# Substitutions in a minibinder against ribosomal protein uL23

The target is large ribosomal subunit protein uL23 from Candidatus Micrarchaeota.

Target sequence: MSILMYPIGTEKAITEISKDNMITYVVDLDSTKYEIKKEFEKQFNVKVDKVRVINTPKNKKHAFIKLKKEFNASDVAMKLKLV

Starting binder: SREAREAEARRRLEGVLAELEALRAEVAAYERRYAGDPEKRRVLRKVRETVDVQITVIRNALERRNYEPVDFYETKYRASVRELREKIRALEAR

In silico complex, binder last:
Amino acid sequence: MSILMYPIGTEKAITEISKDNMITYVVDLDSTKYEIKKEFEKQFNVKVDKVRVINTPKNKKHAFIKLKKEFNASDVAMKLKLV
Amino acid sequence: SREAREAEARRRLEGVLAELEALRAEVAAYERRYAGDPEKRRVLRKVRETVDVQITVIRNALERRNYEPVDFYETKYRASVRELREKIRALEAR
Repeated sequence: MSILMYPIGTEKAITEISKDNMITYVVDLDSTKYEIKKEFEKQFNVKVDKVRVINTPKNKKHAFIKLKKEFNASDVAMKLKLV
Repeated sequence: SREAREAEARRRLEGVLAELEALRAEVAAYERRYAGDPEKRRVLRKVRETVDVQITVIRNALERRNYEPVDFYETKYRASVRELREKIRALEAR
């Protein structure tokens, strides 16, 4: 069972794709930054620079996944049909 | 009822998955047919990668019983299937 649940396609999250080379994902509550990085790299065949996480009041965990500069988050977003 | 709505959402996601899996099989057949054509192979590889990502997303949704985004997947991923088939057919015309 994957810790990556579904991508977030809000207006803010979509802006961050081009601005910050970043994909925003809802992830499993028990996941760690390291697990999120490895699973995302495996699923999308990219390298991740940094993962930040927050727990929301709605009992969800959001991951902000910044890709290394050699990889384009817009390409990932297109495969996910976010753009 | 909630049970009926969830059963319907599951069936809709399974329908999207079936279309993606059918397209995946078509891509595999084209990859074999055009194995000697580097340009067509490159295009087919990108189509396969997109289809594989979308299959993984739908399978994860089904596994976790996450039906909230079903309208999004039906709209966007079925459109994606149509667009990718058109791209493959354009390769045959070349």

All structures and binding changes described here are computational predictions, not experimental observations.

## Trial 1

V53A/E63Y/F72Y/Y77N changes four contacting residues. Binder V53 lies against target F44, K79 and L80, E63 against target M1, and F72 against target K81. Binder Y77 covers target L80 and K81 and hydrogen bonds to the L80 backbone.

Predicted binding is sharply down, with no reliable placement of the binder. Shrinking positions 53 and 77 may strip hydrophobic cover from target L80, though neither change is tested alone.

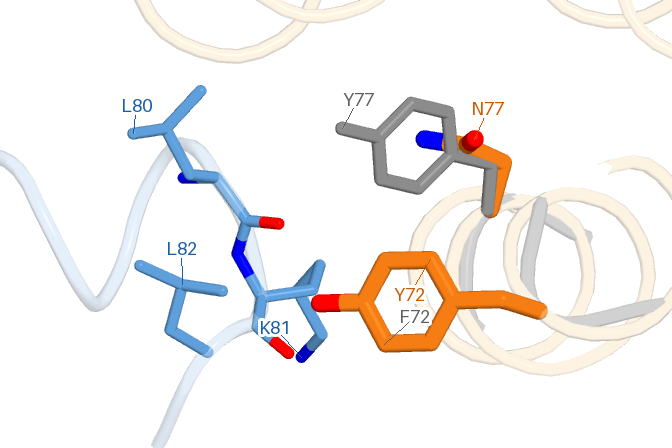
F72Y and Y77N overlaid on the parent pose near target L80, K81 and L82, with old side chains gray, new ones orange and target residues blue. Only one of the repeated predictions is pictured each time, with dashes for its possible hydrogen bonds; the text counts only contacts that most of the models share.

## Trial 2

V43L/T50V/P69Q/Y77L alters binder T50, which touches target K79, and again replaces Y77. Binder V43 and P69 have no steady contacts.

Compared with the parent sequence, the variant is predicted to reduce affinity. Its pose is uncertain, but losing the ring at 77 is a feature shared with trial 1.

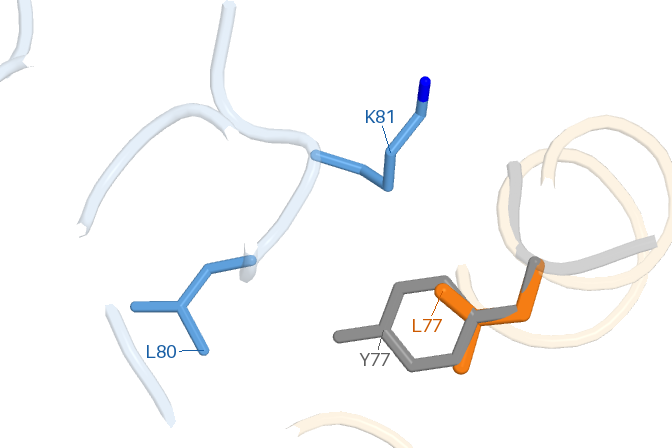
Y77L beside target L80 and K81.

## Trial 3

N66T changes a binder loop residue that rests on target Y6.

Here the substitution greatly raises predicted binding and is carried forward. T66 touches both M5 and Y6 of the target. Binder E68 and P69 also settle against Y6, and binder N60 gains a hydrogen bond to target Q43. The branched threonine may favor a loop shape that seats this whole region better.

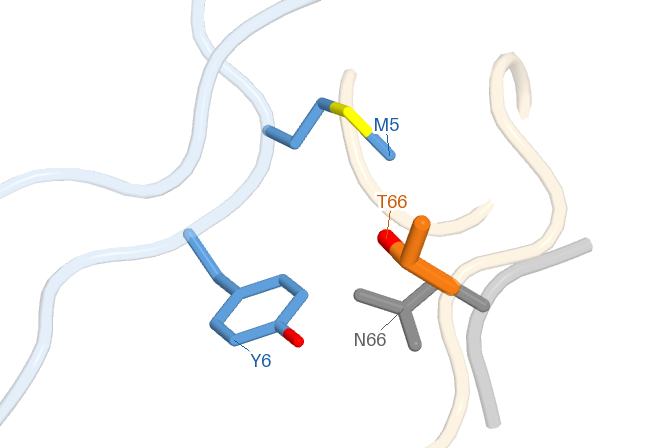
N66T beside target M5 and Y6.

## Trial 4

P69M/E74D/K76N/Y77F changes the loop and helix 3. Binder P69 touches target Y6, E74 has no steady partner, K76 touches target K81, and Y77 contacts target L80 and K81.

The prediction is that binding goes up, and all four substitutions join the parent sequence. M69, N76 and F77 keep their predecessors' partners, although F77 cannot make the hydrogen bond. Binder F72 gains target L82, while T66 loses Y6. The tyrosine hydroxyl thus seems dispensable, and removing a positive charge beside target K81 may help, but the credit cannot be divided.

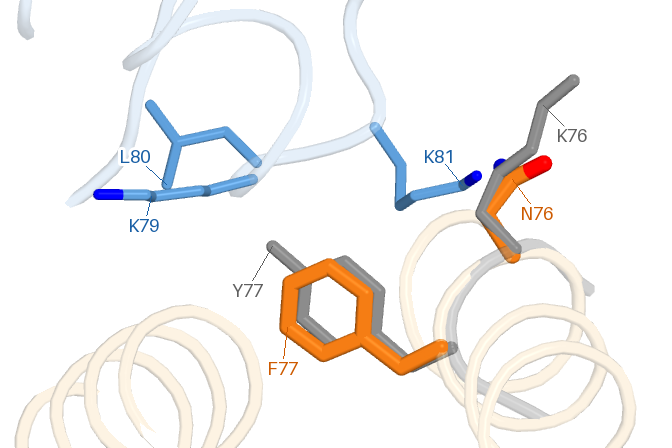
Y77F and K76N near target K79, L80 and K81.

## Trial 5

V53A/E68D/M69L/F77L touches several patches. Binder V53 meets target F44 and K79, E68 and M69 flank target Y6, and F77 covers target L80 and K81. E68 also forms a salt bridge with target K60.

Relative to the parent sequence, this set is predicted to reduce affinity severely, and no dependable complex emerges. Alanine and leucine offer less surface than the residues at 53 and 77, and aspartate may be too short for the salt bridge.

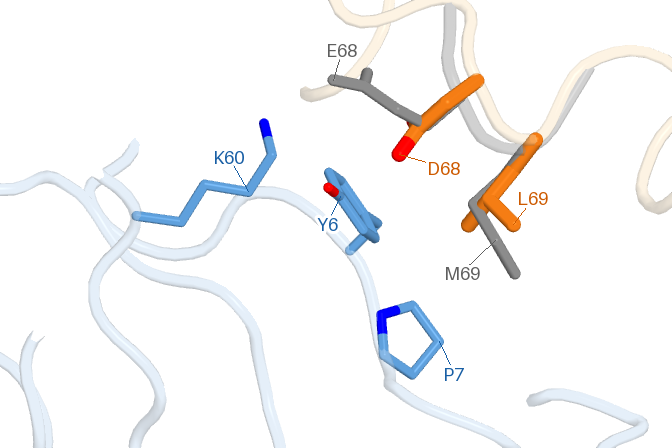
M69L and E68D overlaid on the parent pose near target Y6, P7 and K60.

## Trial 6

T56A trims a helix 2 residue that leans on target Q43.

Here the substitution lowers predicted binding steeply and leaves the pose unresolved. Alanine should suit a helix well, so the likelier cause is the lost fit of threonine against Q43.

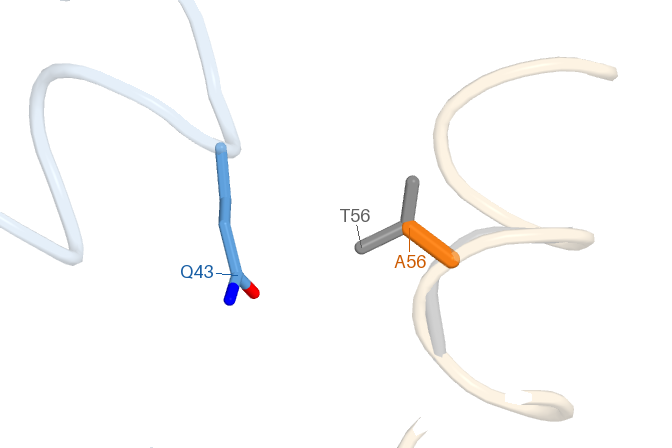
T56A overlaid on the parent pose beside target Q43.

## Trial 7

F72M replaces a helix 3 ring lying against target K81 and L82.

The call for F72M is that predicted binding is down. Methionine only grazes target L80, K81 and L82. New hydrogen bonds, from binder E68 to target Y6 and binder N76 to the target K81 backbone, do not compensate. A flat ring probably supports the lysine's long side chain better.

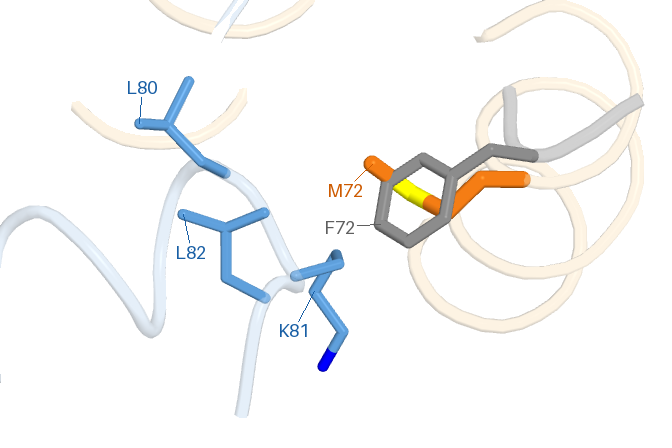
F72M near target L80, K81 and L82.

## Trial 8

V53L enlarges the helix 2 residue touching target F44 and K79.

Against the parent sequence, it is predicted to leave affinity about the same, and valine stays. Leucine keeps both contacts and also reaches target L80, so this patch appears to accept extra bulk without rewarding it.

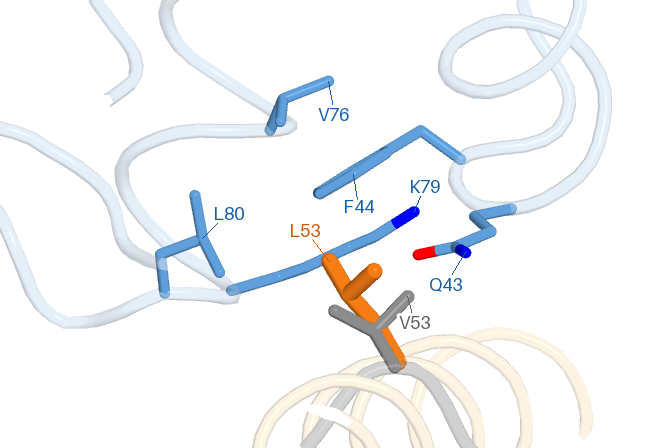
V53L among target Q43, F44, V76, K79 and L80.

## Trial 9

T50L/N60F/R64W/T66V replaces polar residues with hydrophobic ones. Binder T50 touches target K79, N60 hydrogen bonds to target S2 and Q43, and T66 brushes target M5. Binder R64 lies along target M1 and M5, hydrogen bonds to the S2 backbone and forms a salt bridge with D28.

Here the set drastically lowers predicted binding, and the model cannot place the binder with confidence. Large rings at 60 and 64 probably cannot reproduce the polar network around the target's N-terminus.

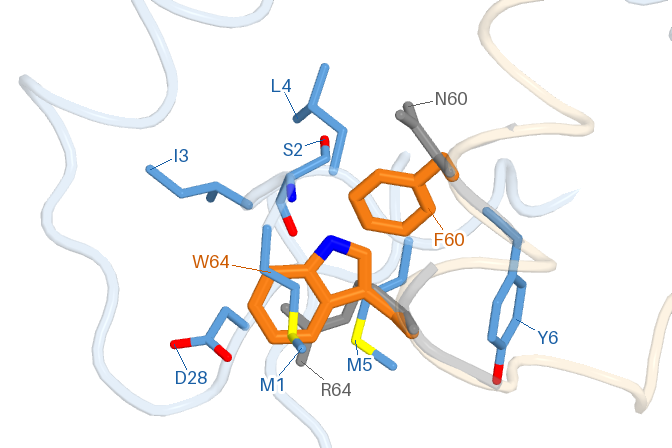
R64W and N60F overlaid on the parent pose near target M1, S2, M5 and D28.

## Trial 10

V57M/R64L changes binder V57, which only skims target Y25 and L80, together with R64, the partner of target D28.

Computed binding is far down, without a trustworthy pose. Leucine could mimic the arginine's nonpolar stem but not its charged tip. Crowding by methionine may also contribute.

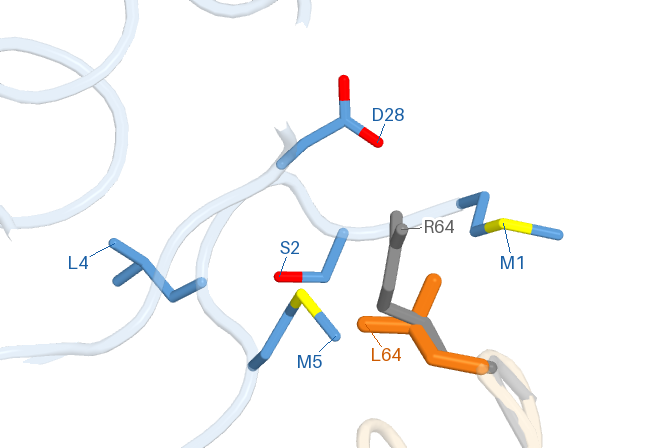
R64L overlaid on the parent pose near target M1, S2, M5 and D28.

## Trial 11

N60S/R64E changes two binder residues that hydrogen bond to target S2, with R64 also pairing with target D28.

Compared with the parent sequence, the pair is predicted to reduce affinity greatly, and the binding mode is uncertain. Glutamate would face a like charge at D28, while serine may be too short to span target S2 and Q43.

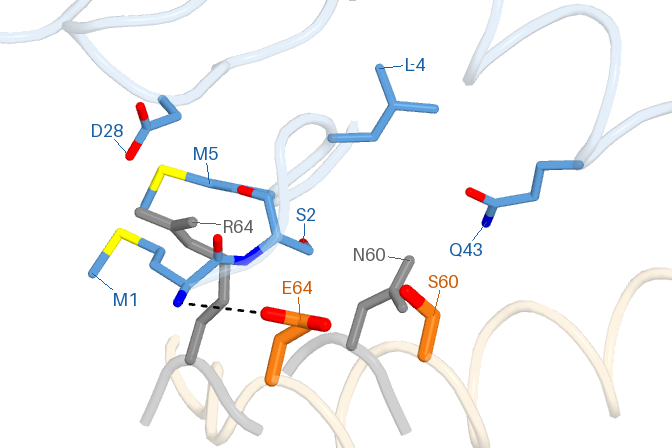
R64E and N60S near target S2, D28 and Q43.

## Trial 12

E63D/N76K/E86A/A93R shortens binder E63, which touches target M1 and hydrogen bonds to the S2 backbone, and changes N76, beside target K81. Binder positions 86 and 93 make no steady contact.

Here the combination lowers predicted binding. D63 loses the hydrogen bond and hardly reaches M1, while K76 still touches K81. Both the shorter reach and the restored lysine pairing are plausible costs.

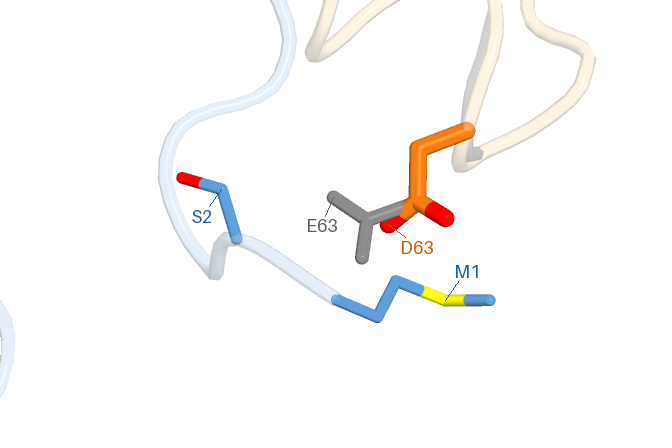
E63D beside target M1 and S2.

## Trial 13

E92D shortens a residue near the binder's C-terminus that has no steady target contact.

Predicted binding is essentially flat, and the parent sequence is retained. Aspartate preserves the charge and likewise stays clear of the target.

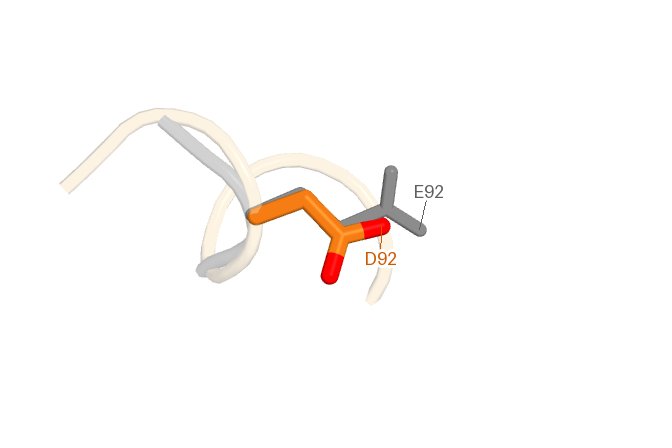
E92D, with no target residue close enough to show.

## Trial 14

E68Q neutralizes the binder loop residue that rests on target Y6 and pairs with target K60.

Relative to the parent sequence, it is predicted to reduce affinity sharply, with no well-defined complex. Glutamine is nearly the same shape as glutamate, which points to the negative charge as the important feature.

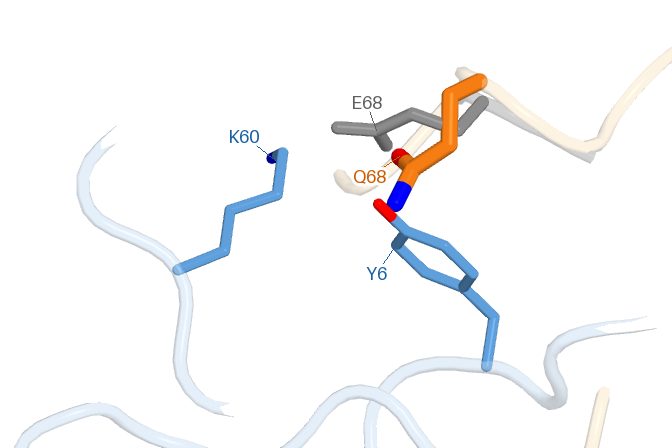
E68Q overlaid on the parent pose beside target Y6 and K60.

## Trial 15

V57T/F72H adds polarity at binder V57, barely in reach of target Y25 and L80, and at F72, which lies on target K81 and L82.

Here the pair raises predicted binding and enters the parent sequence. T57 now sits against target L80, and H72 hydrogen bonds to the L80 backbone while still touching K81. Elsewhere, binder N60 hydrogen bonds to the target L4 backbone, T66 regains target Y6, and E68 hydrogen bonds to Y6. Histidine plausibly helps by keeping a flat ring and adding a donor, though its effect cannot be separated from that of T57.

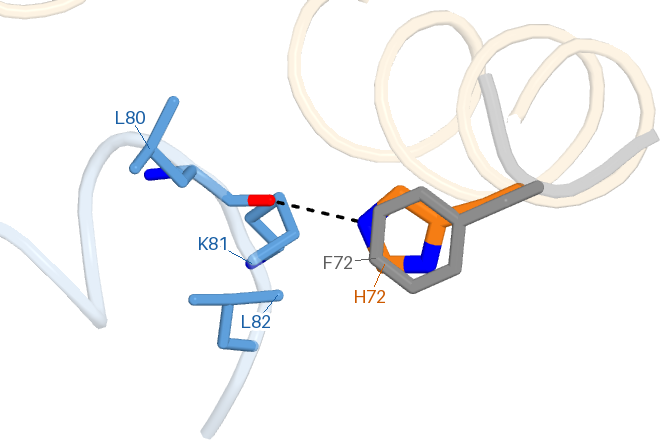
F72H near target L80, K81 and L82.

## Trial 16

Q54P/F77R replaces binder Q54, which hydrogen bonds to the target K79 backbone, and F77, which covers target L80 and K81.

The prediction is a large drop in binding, with no convincing pose. Proline cannot donate that hydrogen bond and may distort helix 2, while arginine brings positive charge toward K81.

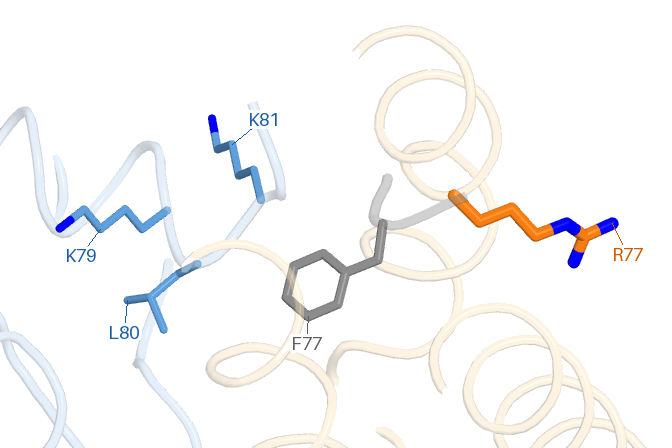
F77R near target K79, L80 and K81.

## Trial 17

E68Q returns in the updated parent sequence, where binder E68 hydrogen bonds to target Y6 as well as pairing with target K60.

Against this parent, it is again predicted to reduce affinity heavily, and the pose is unreliable. Glutamine can still form hydrogen bonds, so the missing salt bridge remains the likeliest cause.

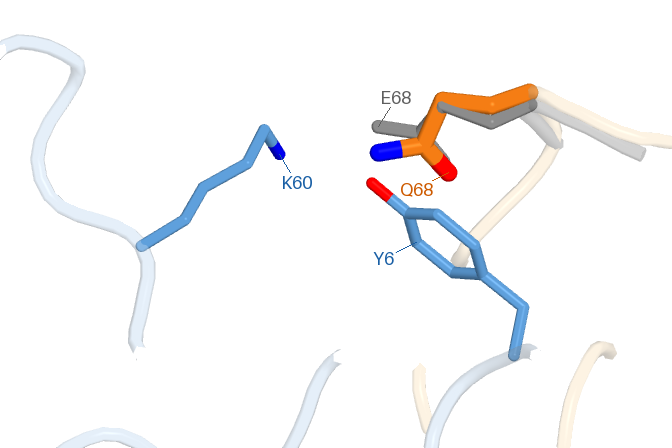
E68Q overlaid on the updated parent pose beside target Y6 and K60.

## Trial 18

E49Y/T57E/E68K/F77I changes binder E49, which grazes target K79, and T57, which touches target L80. It also replaces E68, at target Y6 and K60, and F77, at target L80 and K81.

Here the set lowers predicted binding by a wide margin, and no credible placement results. Lysine at 68 would repel target K60, glutamate at 57 puts charge against a leucine, and position 77 loses its ring. Any of these could contribute.

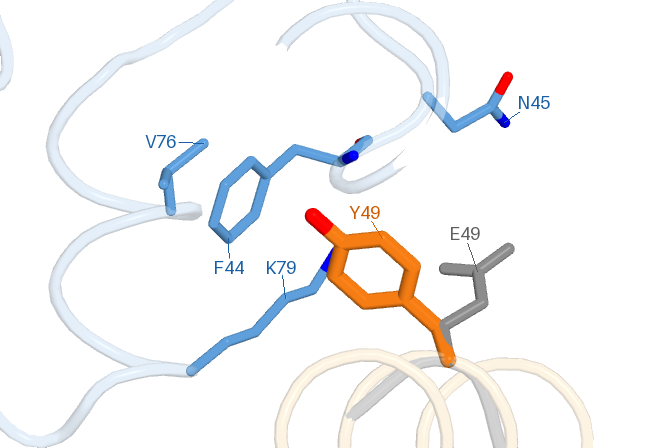
E49Y overlaid on the parent pose near target F44, N45, V76 and K79.

## Trial 19

Q54D/R64S/H72Q/Y73V changes binder Q54, R64 and H72, which hydrogen bond to the target backbone at K79, S2 and L80, respectively. Binder Y73 lightly touches target Y6 and P7.

Computed binding is strongly down, and the complex is poorly determined. Aspartate cannot replace the glutamine as a donor, and serine cannot form a salt bridge with target D28, so several anchors are probably lost together.

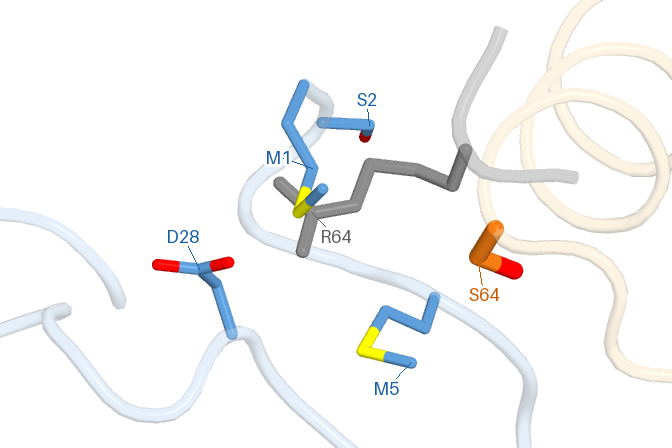
R64S near target M1, S2, M5 and D28.

## What the predictions favor

The best design comes from trial 15 and carries V57T/N66T/P69M/F72H/E74D/K76N/Y77F. It has a confidently modelled interface and is predicted to bind far better than the starting binder.

Final binder: SREAREAEARRRLEGVLAELEALRAEVAAYERRYAGDPEKRRVLRKVRETVDVQITTIRNALERRTYEMVDHYDTNFRASVRELREKIRALEAR

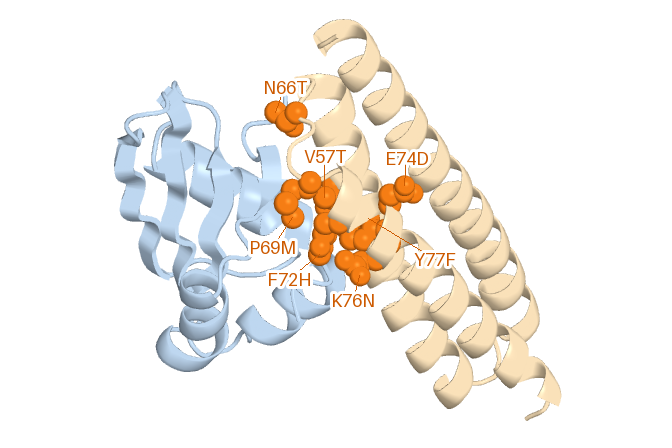
The final complex, with the target pale blue, the binder pale orange and side chains that differ from the start as orange spheres.

Around the target's N-terminus, the predictions favor polar side chains with enough reach: binder N60 for target L4 and Q43, E63 for target S2, and R64 for target S2 and D28. In the binder loop, they favor threonine at 66 against target Y6 and glutamate at 68 opposite target K60, both supported by single substitutions. So is threonine at 56, against target Q43.

Along target K79 to K81, the preference is for nonpolar packing combined with hydrogen bonds to the backbone. That means valine or leucine at binder position 53, glutamine at 54, threonine at 57, a ring at 72, with histidine in the best design, and an aromatic residue at 77. Binder E83 pairs with target K81, though it is never varied.

The predictions argue against neutralizing E68, trimming T56 or putting methionine at 72. Replacing R64, putting alanine at 53 and removing the ring at 77 also look costly, although that evidence comes only from combined substitutions.